Designing a nanobody against a rhodanese domain-containing protein

An aspartate on one of the target's helices offers a binder both a negatively charged side chain and a backbone for hydrogen bonding. The target is a rhodanese domain-containing protein from Arcobacteraceae, possibly just one domain of it, and the binder is a nanobody. All structures here are computed, and each effect on binding is a prediction from the modelled interface, not a measurement.

Target sequence: MKKLFILITLISYLTTASFAKDVKSLIVDELEVFIQKNIIIVDIRDKSKWKQTGIIPNSYRITYTSKDEKKWLHTLIRLIKDKNRAFVLISKDGKKAEKLASKLYNEKKMRNAMYLKGGIDEWVDSDRKIINY

Starting nanobody: QVKLEESGGGLVQAGRSLRLSCAASEHLDRFRAMGWFRQAPGKERESVAVIRTGSGRTSYADSVKGRFTISRDNAKKTLYLQMNSLKPEDTAVYYCAAKGYFSDGFDSWGQGTQVTVSS

Backbone model:
Amino acid sequence: MKKLFILITLISYLTTASFAKDVKSLIVDELEVFIQKNIIIVDIRDKSKWKQTGIIPNSYRITYTSKDEKKWLHTLIRLIKDKNRAFVLISKDGKKAEKLASKLYNEKKMRNAMYLKGGIDEWVDSDRKIINY
Amino acid sequence: QVKLEESGGGLVQAGRSLRLSCAASEHLDRFRAMGWFRQAPGKERESVAVIRTGSGRTSYADSVKGRFTISRDNAKKTLYLQMNSLKPEDTAVYYCAAKGYFSDGFDSWGQGTQVTVSS
Repeated sequence: MKKLFILITLISYLTTASFAKDVKSLIVDELEVFIQKNIIIVDIRDKSKWKQTGIIPNSYRITYTSKDEKKWLHTLIRLIKDKNRAFVLISKDGKKAEKLASKLYNEKKMRNAMYLKGGIDEWVDSDRKIINY
Repeated sequence: QVKLEESGGGLVQAGRSLRLSCAASEHLDRFRAMGWFRQAPGKERESVAVIRTGSGRTSYADSVKGRFTISRDNAKKTLYLQMNSLKPEDTAVYYCAAKGYFSDGFDSWGQGTQVTVSS
């Protein structure tokens, strides 16, 4: 029953993403599924925040700053290897990740860029697993 | 080591209100959650109210919902419990507690403050 519900939700989300004009957000339950499927997860926060809170399991850690955007983008592209590869950005409360994912979606045509709604704050508040950095 | 210190307990008549305070030695954002617990004589300690650092989301024991309110003041490093419409069943030692980001549970505790509600 839970696996069928999760599968239906995932199929519905993928269908919506195929037709959506805007970058897609994930909720915590969807990100749990994506972790199990090894979808690329990128934590864009500062290193001090990784040390303070830990990170979401299987996250790559690539701090984003606007001053280093070109370098950050090169690092991201080396990781995903394909502009169409699905990936999820993580920020503190989701707002920075939303803005960056939207920019990548619209300006770089990375149509499978996504972000976690509410960021790692929501993940932690939902009692999900955090690993030490 | 984090220090948590409760105050504001005492003897109060049923139907009245009381506000507990918990002063922390560190900034409250150090913890992923803070909460109030209580232990009545001969009973196991129970969760009363919890507030989560990220969203500020709160949760309450069913027995106190609608009567108690947890809140925090980051500038004062203080957690509060507003207890309204007190009942004799609320009589207990109340503990302030905090949960670190990497702990399996609440791992920092105050010494407790007695609340006694008379009929």

Numbering runs sequentially along each chain, without an antibody scheme. The aspartate is the target's Asp125, and its neighbours include the acidic Asp121, Glu122 and Asp127. The nanobody's CDR2 loop faces this patch, CDR1 reaches the target's Gln52 and Val124, and CDR3 rests against Thr53, Gly54, Val124, Ile130 and Asn132. Each variant adds one mutation to the template, meaning the best design so far, and is compared with it.

If serine 55 in CDR2 is changed to threonine, does predicted binding suffer?

Result: No, it improves. The binder's Ser55 hydrogen bonds to the target's Asp125 through both backbone and side chain. Threonine keeps those bonds and also packs against Asp121 and Asp125, although the binder's Arg52 loses its hydrogen bond to the Asp125 backbone. The extra methyl group probably gives a closer fit without sacrificing the hydroxyl. This variant becomes the template.

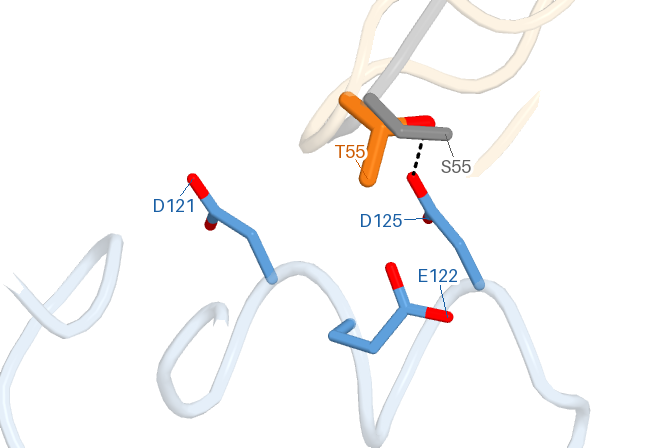
Serine 55 to threonine, with the old side chain in gray, the new one in orange and the target's Asp121, Glu122 and Asp125 in blue. In every panel, a dashed line is a polar contact in that particular model; the text follows the consensus of the predictions, so the two can differ.

Does changing threonine 55 to glycine make the nanobody a weaker binder?

Result: Yes, it is predicted to be far weaker. Where threonine packs on the target's Asp121 and hydrogen bonds to Asp125, glycine has no side chain to offer, and the variant cannot be placed reliably on the target. Lost contact and a more flexible CDR2 may both contribute. Thr55 stays.

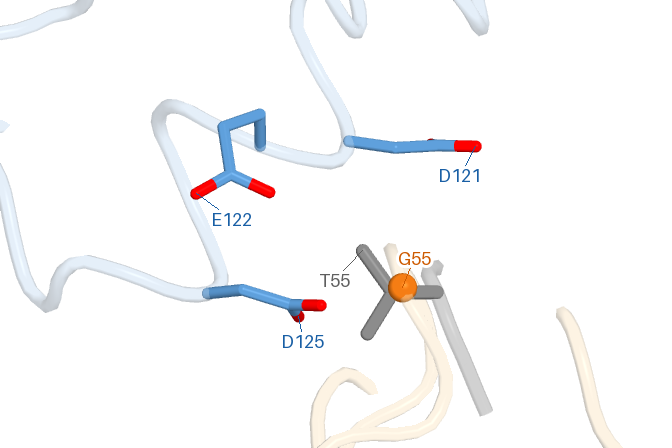
Threonine 55 to glycine, near the target's Asp121, Glu122 and Asp125.

Is changing arginine 57 to lysine, also in CDR2, bad news for binding?

Result: Yes, predicted binding falls. Both side chains form a salt bridge with the target's Glu122, so the contacts alone do not explain the difference. Arginine's broad, flat guanidinium group may engage a carboxylate better than lysine's single amino group. The template keeps Arg57.

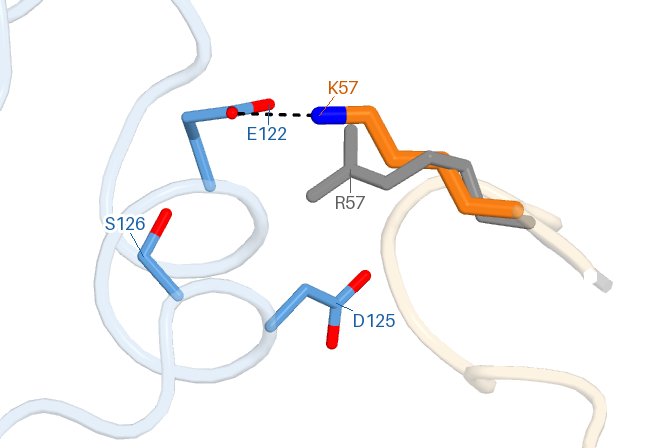
Arginine 57 to lysine, with the target's Glu122, Asp125 and Ser126.

Does the nanobody bind better or worse after lysine 99 in CDR3 becomes asparagine?

Result: Much worse, according to the prediction. The binder's Lys99 only grazes the target's Asp127, yet the variant has no dependable binding position. So faint a contact hardly accounts for the loss. The lysine may support the shape of CDR3 or supply useful positive charge near an acidic surface, and it is retained.

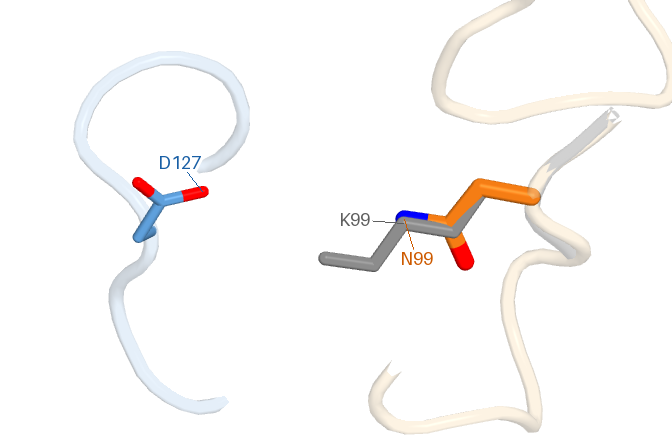
Lysine 99 to asparagine, overlaid on the earlier design's pose beside the target's Asp127.

If arginine 52 in CDR2 is replaced by lysine, does binding suffer?

Result: No, it is expected to improve. The binder's Arg52 packs on the target's Asp125 and forms a salt bridge with Asp127. Lysine keeps the packing and gives up the bridge, but restores the hydrogen bond to the Asp125 backbone. Its slimmer tip may suit this spot better.

This variant becomes the template, now carrying Thr55 and Lys52. In its model, the binder's Arg32 pairs with Asp127, Arg57 reaches Asp125 as well as Glu122, and Thr55 holds its place by packing, without its earlier hydrogen bonds.

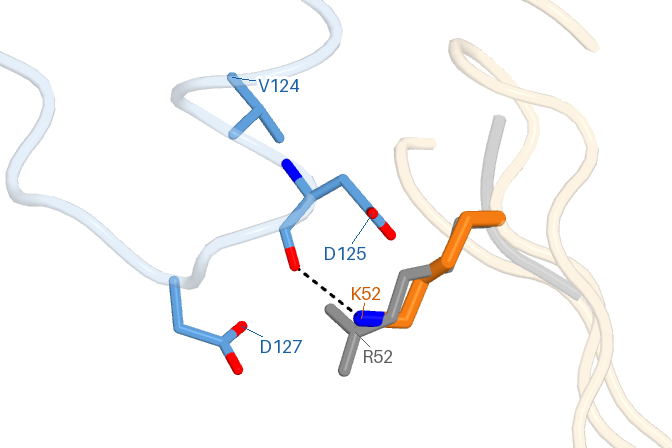
Arginine 52 to lysine, beside the target's Val124, Asp125 and Asp127.

Does changing phenylalanine 102 in CDR3 to arginine weaken binding?

Result: Yes, the predicted loss is large. The binder's Phe102 lies against the target's Thr53, Gly54, Ile130 and Asn132. Arginine trades that packing for hydrogen bonds to Asn132 and the backbone of Lys51. These polar contacts appear to be a poor substitute for a nonpolar ring covering the surface, and Phe102 stays.

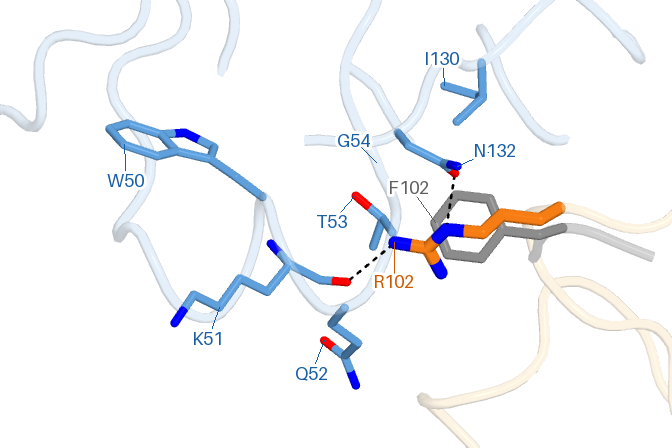
Phenylalanine 102 to arginine, with target residues including Lys51, Thr53, Gly54, Ile130 and Asn132.

Is changing aspartate 29 in CDR1 to leucine bad news for the interface?

Result: Yes, computed binding is weaker. The binder's backbone at this position hydrogen bonds to the target's Gln52 with either side chain, so no lost contact explains the outcome. Leucine may simply put a greasy group where it finds nothing to pack against. Asp29 is kept.

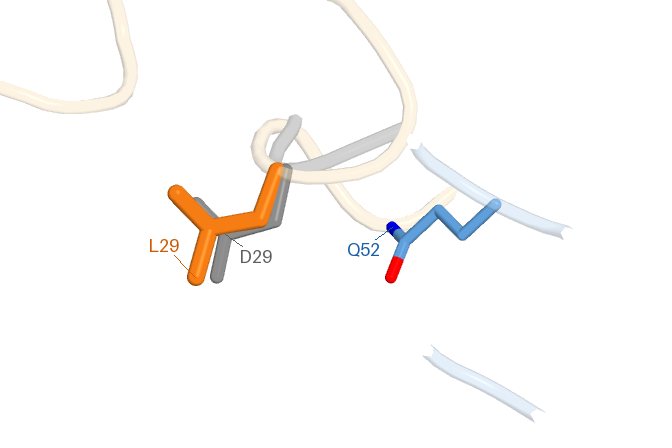
Aspartate 29 to leucine, next to the target's Gln52.

Is binding better or worse once the binder's glycine 54, in CDR2, becomes glutamate?

Result: Far worse in the prediction. The glycine makes only glancing contact with the target's Lys92 and Asp121, and with glutamate no convincing complex emerges. A larger, negative side chain could crowd the helix or be repelled by its acidic residues, or the loop may need glycine's flexibility. The template is unchanged.

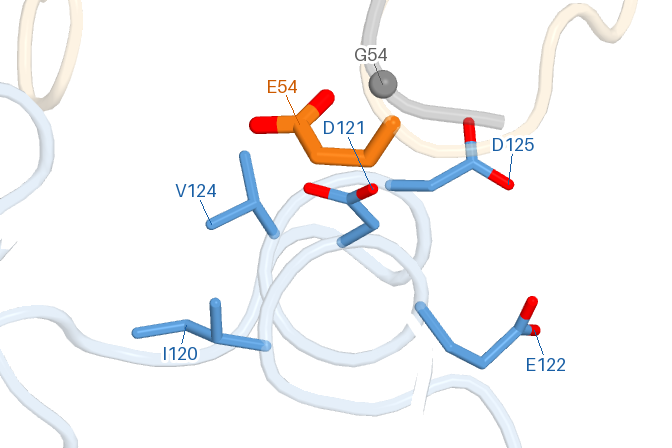
Glycine 54 to glutamate, overlaid on the earlier design's pose near the target's Asp121, Glu122 and Asp125.

If arginine 57 is changed to lysine now that the template carries Lys52, does binding suffer?

Result: Yes, and the predicted drop is large. In this template Arg57 forms salt bridges with the target's Glu122 and Asp125, whereas lysine reaches only Glu122. The target's Asp127 also switches partners, from the binder's Arg32 to Lys52. The mutation may cost more than before because arginine now spans neighbouring carboxylates. Arg57 stays.

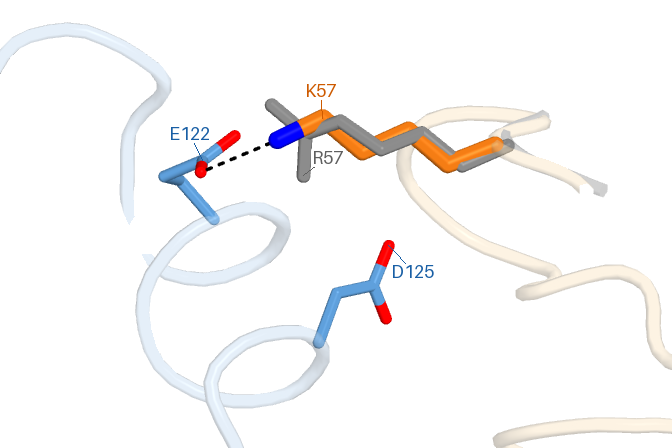
Arginine 57 to lysine in the Lys52 template, facing the target's Glu122 and Asp125.

Does changing tyrosine 101 in CDR3 to leucine give a weaker binder?

Result: Yes, a much weaker one is predicted. The binder's Tyr101 packs on the target's Thr53, Val124 and Ile130, while leucine touches only Thr53. The neighbouring Phe102 also loses contact with Thr53 and Gly54. In CDR1, Asp29 gains packing on Gln52, and Arg32 exchanges its Asp127 salt bridge for packing there and a hydrogen bond to the target's Arg128 backbone. The tyrosine ring seems both to cover this patch and to position its neighbour, and it is retained.

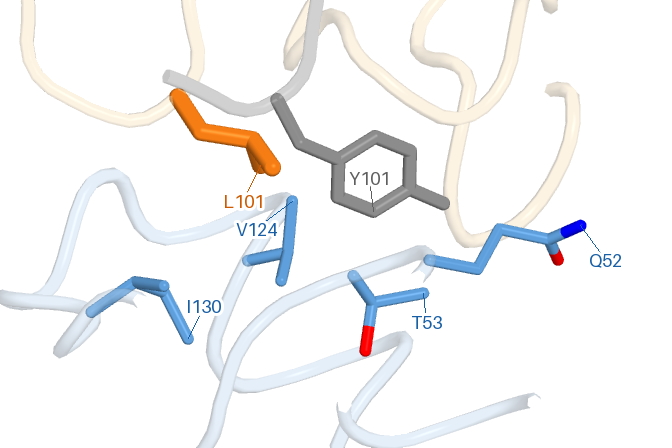
Tyrosine 101 to leucine, with the target's Gln52, Thr53, Val124 and Ile130.

Is changing threonine 55 to asparagine bad news for binding?

Result: Yes, very bad news in the model. Asparagine gains hydrogen bonds to the target's Glu122 and, through its backbone, Asp125, but loses threonine's packing on Asp121. The binder's Gly54 also bonds to Asp125, and Lys52 takes over Asp127 from Arg32. Added hydrogen bonds do not guarantee a better interface, and threonine's compact, branched shape probably fits this helix better. Thr55 remains.

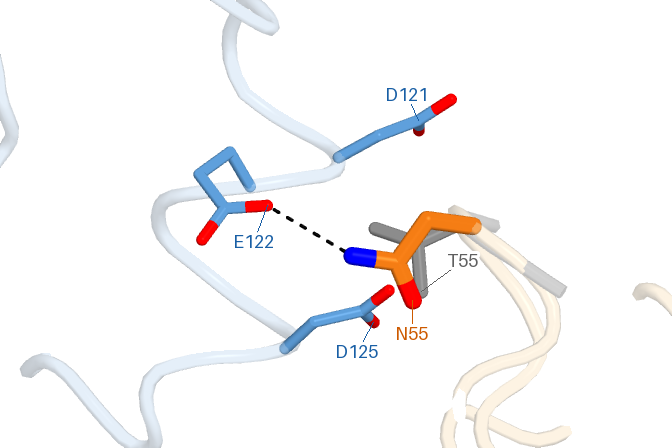
Threonine 55 to asparagine, against the target's Asp121, Glu122 and Asp125.

Does the nanobody bind better or worse after phenylalanine 102 becomes histidine?

Result: It is predicted to bind far worse. Histidine packs on the target's Asn132 and hydrogen bonds to it, but leaves Thr53, Gly54 and Ile130 untouched. A ring alone seems insufficient when it is smaller and more polar. The template keeps Phe102.

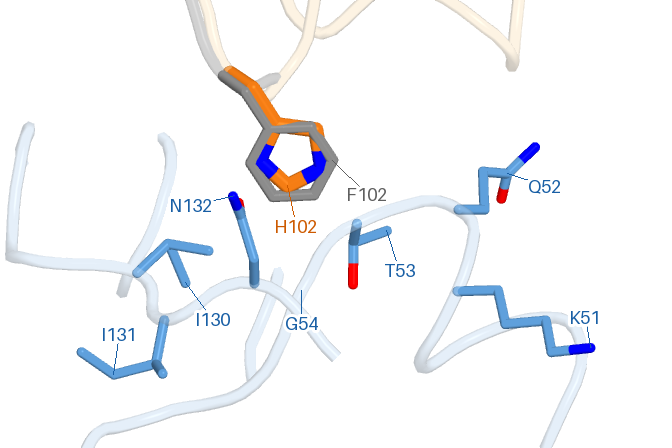
Phenylalanine 102 to histidine, with target residues including Thr53, Gly54, Ile130 and Asn132.

If phenylalanine 102 is changed to methionine, does binding suffer?

Result: Yes, the modelled binding declines, though less than with arginine or histidine. Methionine packs along the target's Ile130, Ile131 and Asn132 but lets go of Thr53 and Gly54. A flexible nonpolar chain appears to do only part of the ring's job, and it is not carried forward.

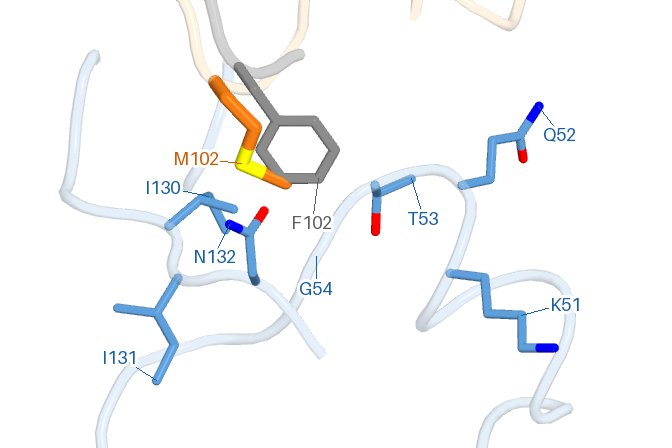
Phenylalanine 102 to methionine, near the target's Thr53, Gly54, Ile130, Ile131 and Asn132.

Does changing arginine 57 to leucine weaken binding?

Result: Yes, by a wide margin in the prediction. The salt bridges to the target's Glu122 and Asp125 disappear, and leucine finds no lasting contact. Elsewhere in CDR2, Thr55 shifts its packing from Asp121 to Glu122, Gly54 hydrogen bonds to Asp125, and Lys52 pairs with Asp127. These adjustments apparently cannot replace a long, positive side chain facing acidic residues. Arg57 is kept.

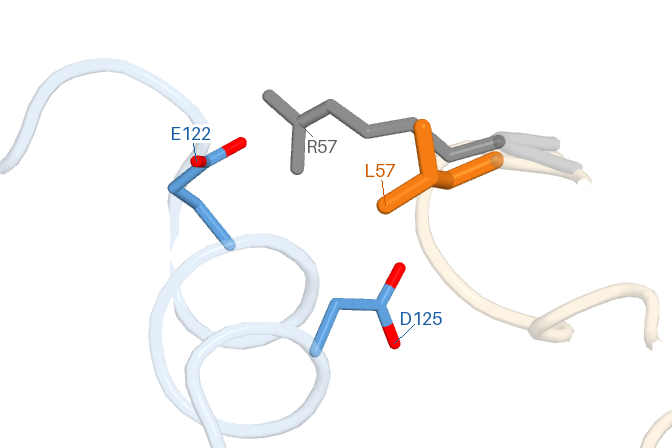
Arginine 57 to leucine, opposite the target's Glu122 and Asp125.

Is changing tyrosine 101 to serine bad news for the nanobody?

Result: Yes, predicted binding falls sharply. Serine keeps a hydroxyl but lacks the ring that rests on the target's Thr53, Val124 and Ile130, and the model finds no trustworthy placement for the binder. Together with the leucine variant, this suggests that the position needs a broad packing surface. Tyr101 stays.

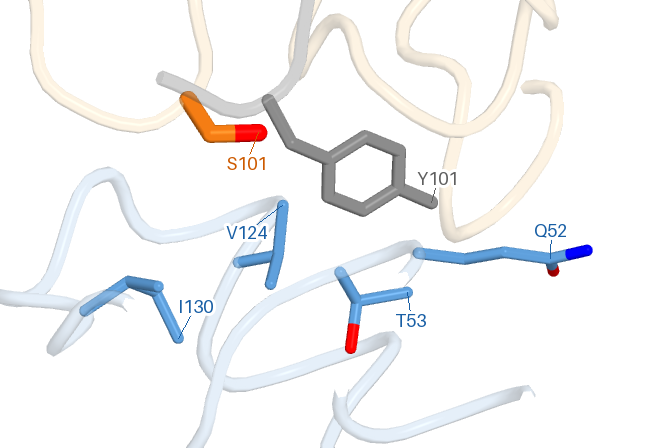
Tyrosine 101 to serine, beside the target's Gln52, Thr53, Val124 and Ile130.

Is binding better or worse after phenylalanine 102 becomes leucine?

Result: Worse, the prediction says. Leucine packs only on the target's Asn132, losing Thr53, Gly54 and Ile130, and the binder's Arg32 loses its salt bridge with Asp127. Like methionine, it costs less than the polar replacements, which suggests that nonpolar character helps while the full ring fits best. Phe102 is retained.

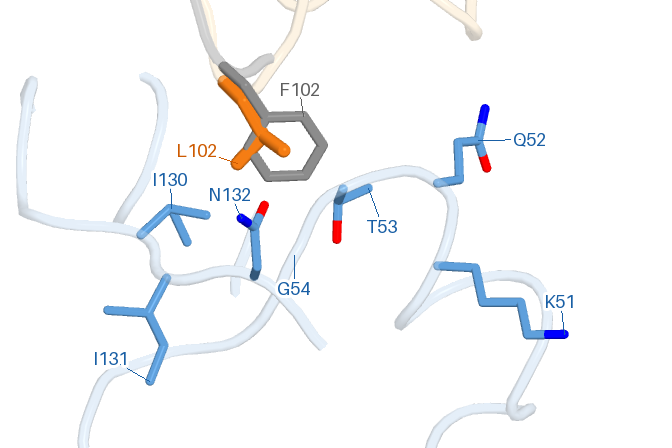
Phenylalanine 102 to leucine, with target residues including Thr53, Gly54, Ile130 and Asn132.

The best design overall carries two CDR2 mutations, serine 55 to threonine and arginine 52 to lysine. It is predicted to bind far better than the starting nanobody, although confidence in its modelled interface is only moderate.

Final nanobody: QVKLEESGGGLVQAGRSLRLSCAASEHLDRFRAMGWFRQAPGKERESVAVIKTGTGRTSYADSVKGRFTISRDNAKKTLYLQMNSLKPEDTAVYYCAAKGYFSDGFDSWGQGTQVTVSS

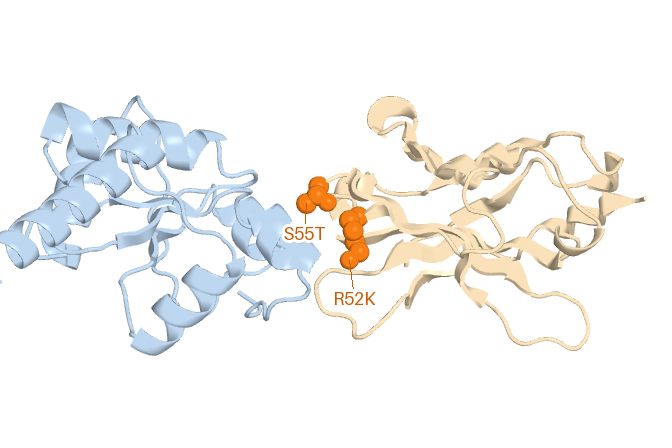
The final complex, with the target in pale blue, the binder in pale orange and the changed side chains, Lys52 and Thr55, as orange spheres.

The predictions favor a binder that meets the target's acidic patch with well-fitted positive side chains. Arginine at binder position 57 spans Glu122 and Asp125, lysine at 52 reaches the Asp125 backbone, and a compact threonine at 55 packs against Asp121 and Asp125. The binder's Arg32 contacts Val124 and Asp127, though it is never mutated here. On the neighbouring surface, the predictions favor aromatic rings from CDR3: Tyr101 over the target's Thr53, Val124 and Ile130, and Phe102 over Thr53, Gly54, Ile130 and Asn132.

They disfavor shrinking those rings, putting polar groups at 102, or trading packing at 55 for extra hydrogen bonds. Arginine and lysine are best not treated as interchangeable, since positions 52 and 57 show opposite preferences. The predictions also favor keeping the binder's Asp29, Gly54 and Lys99, where the replacements tried lower computed binding even though the original residues make little side-chain contact with the target.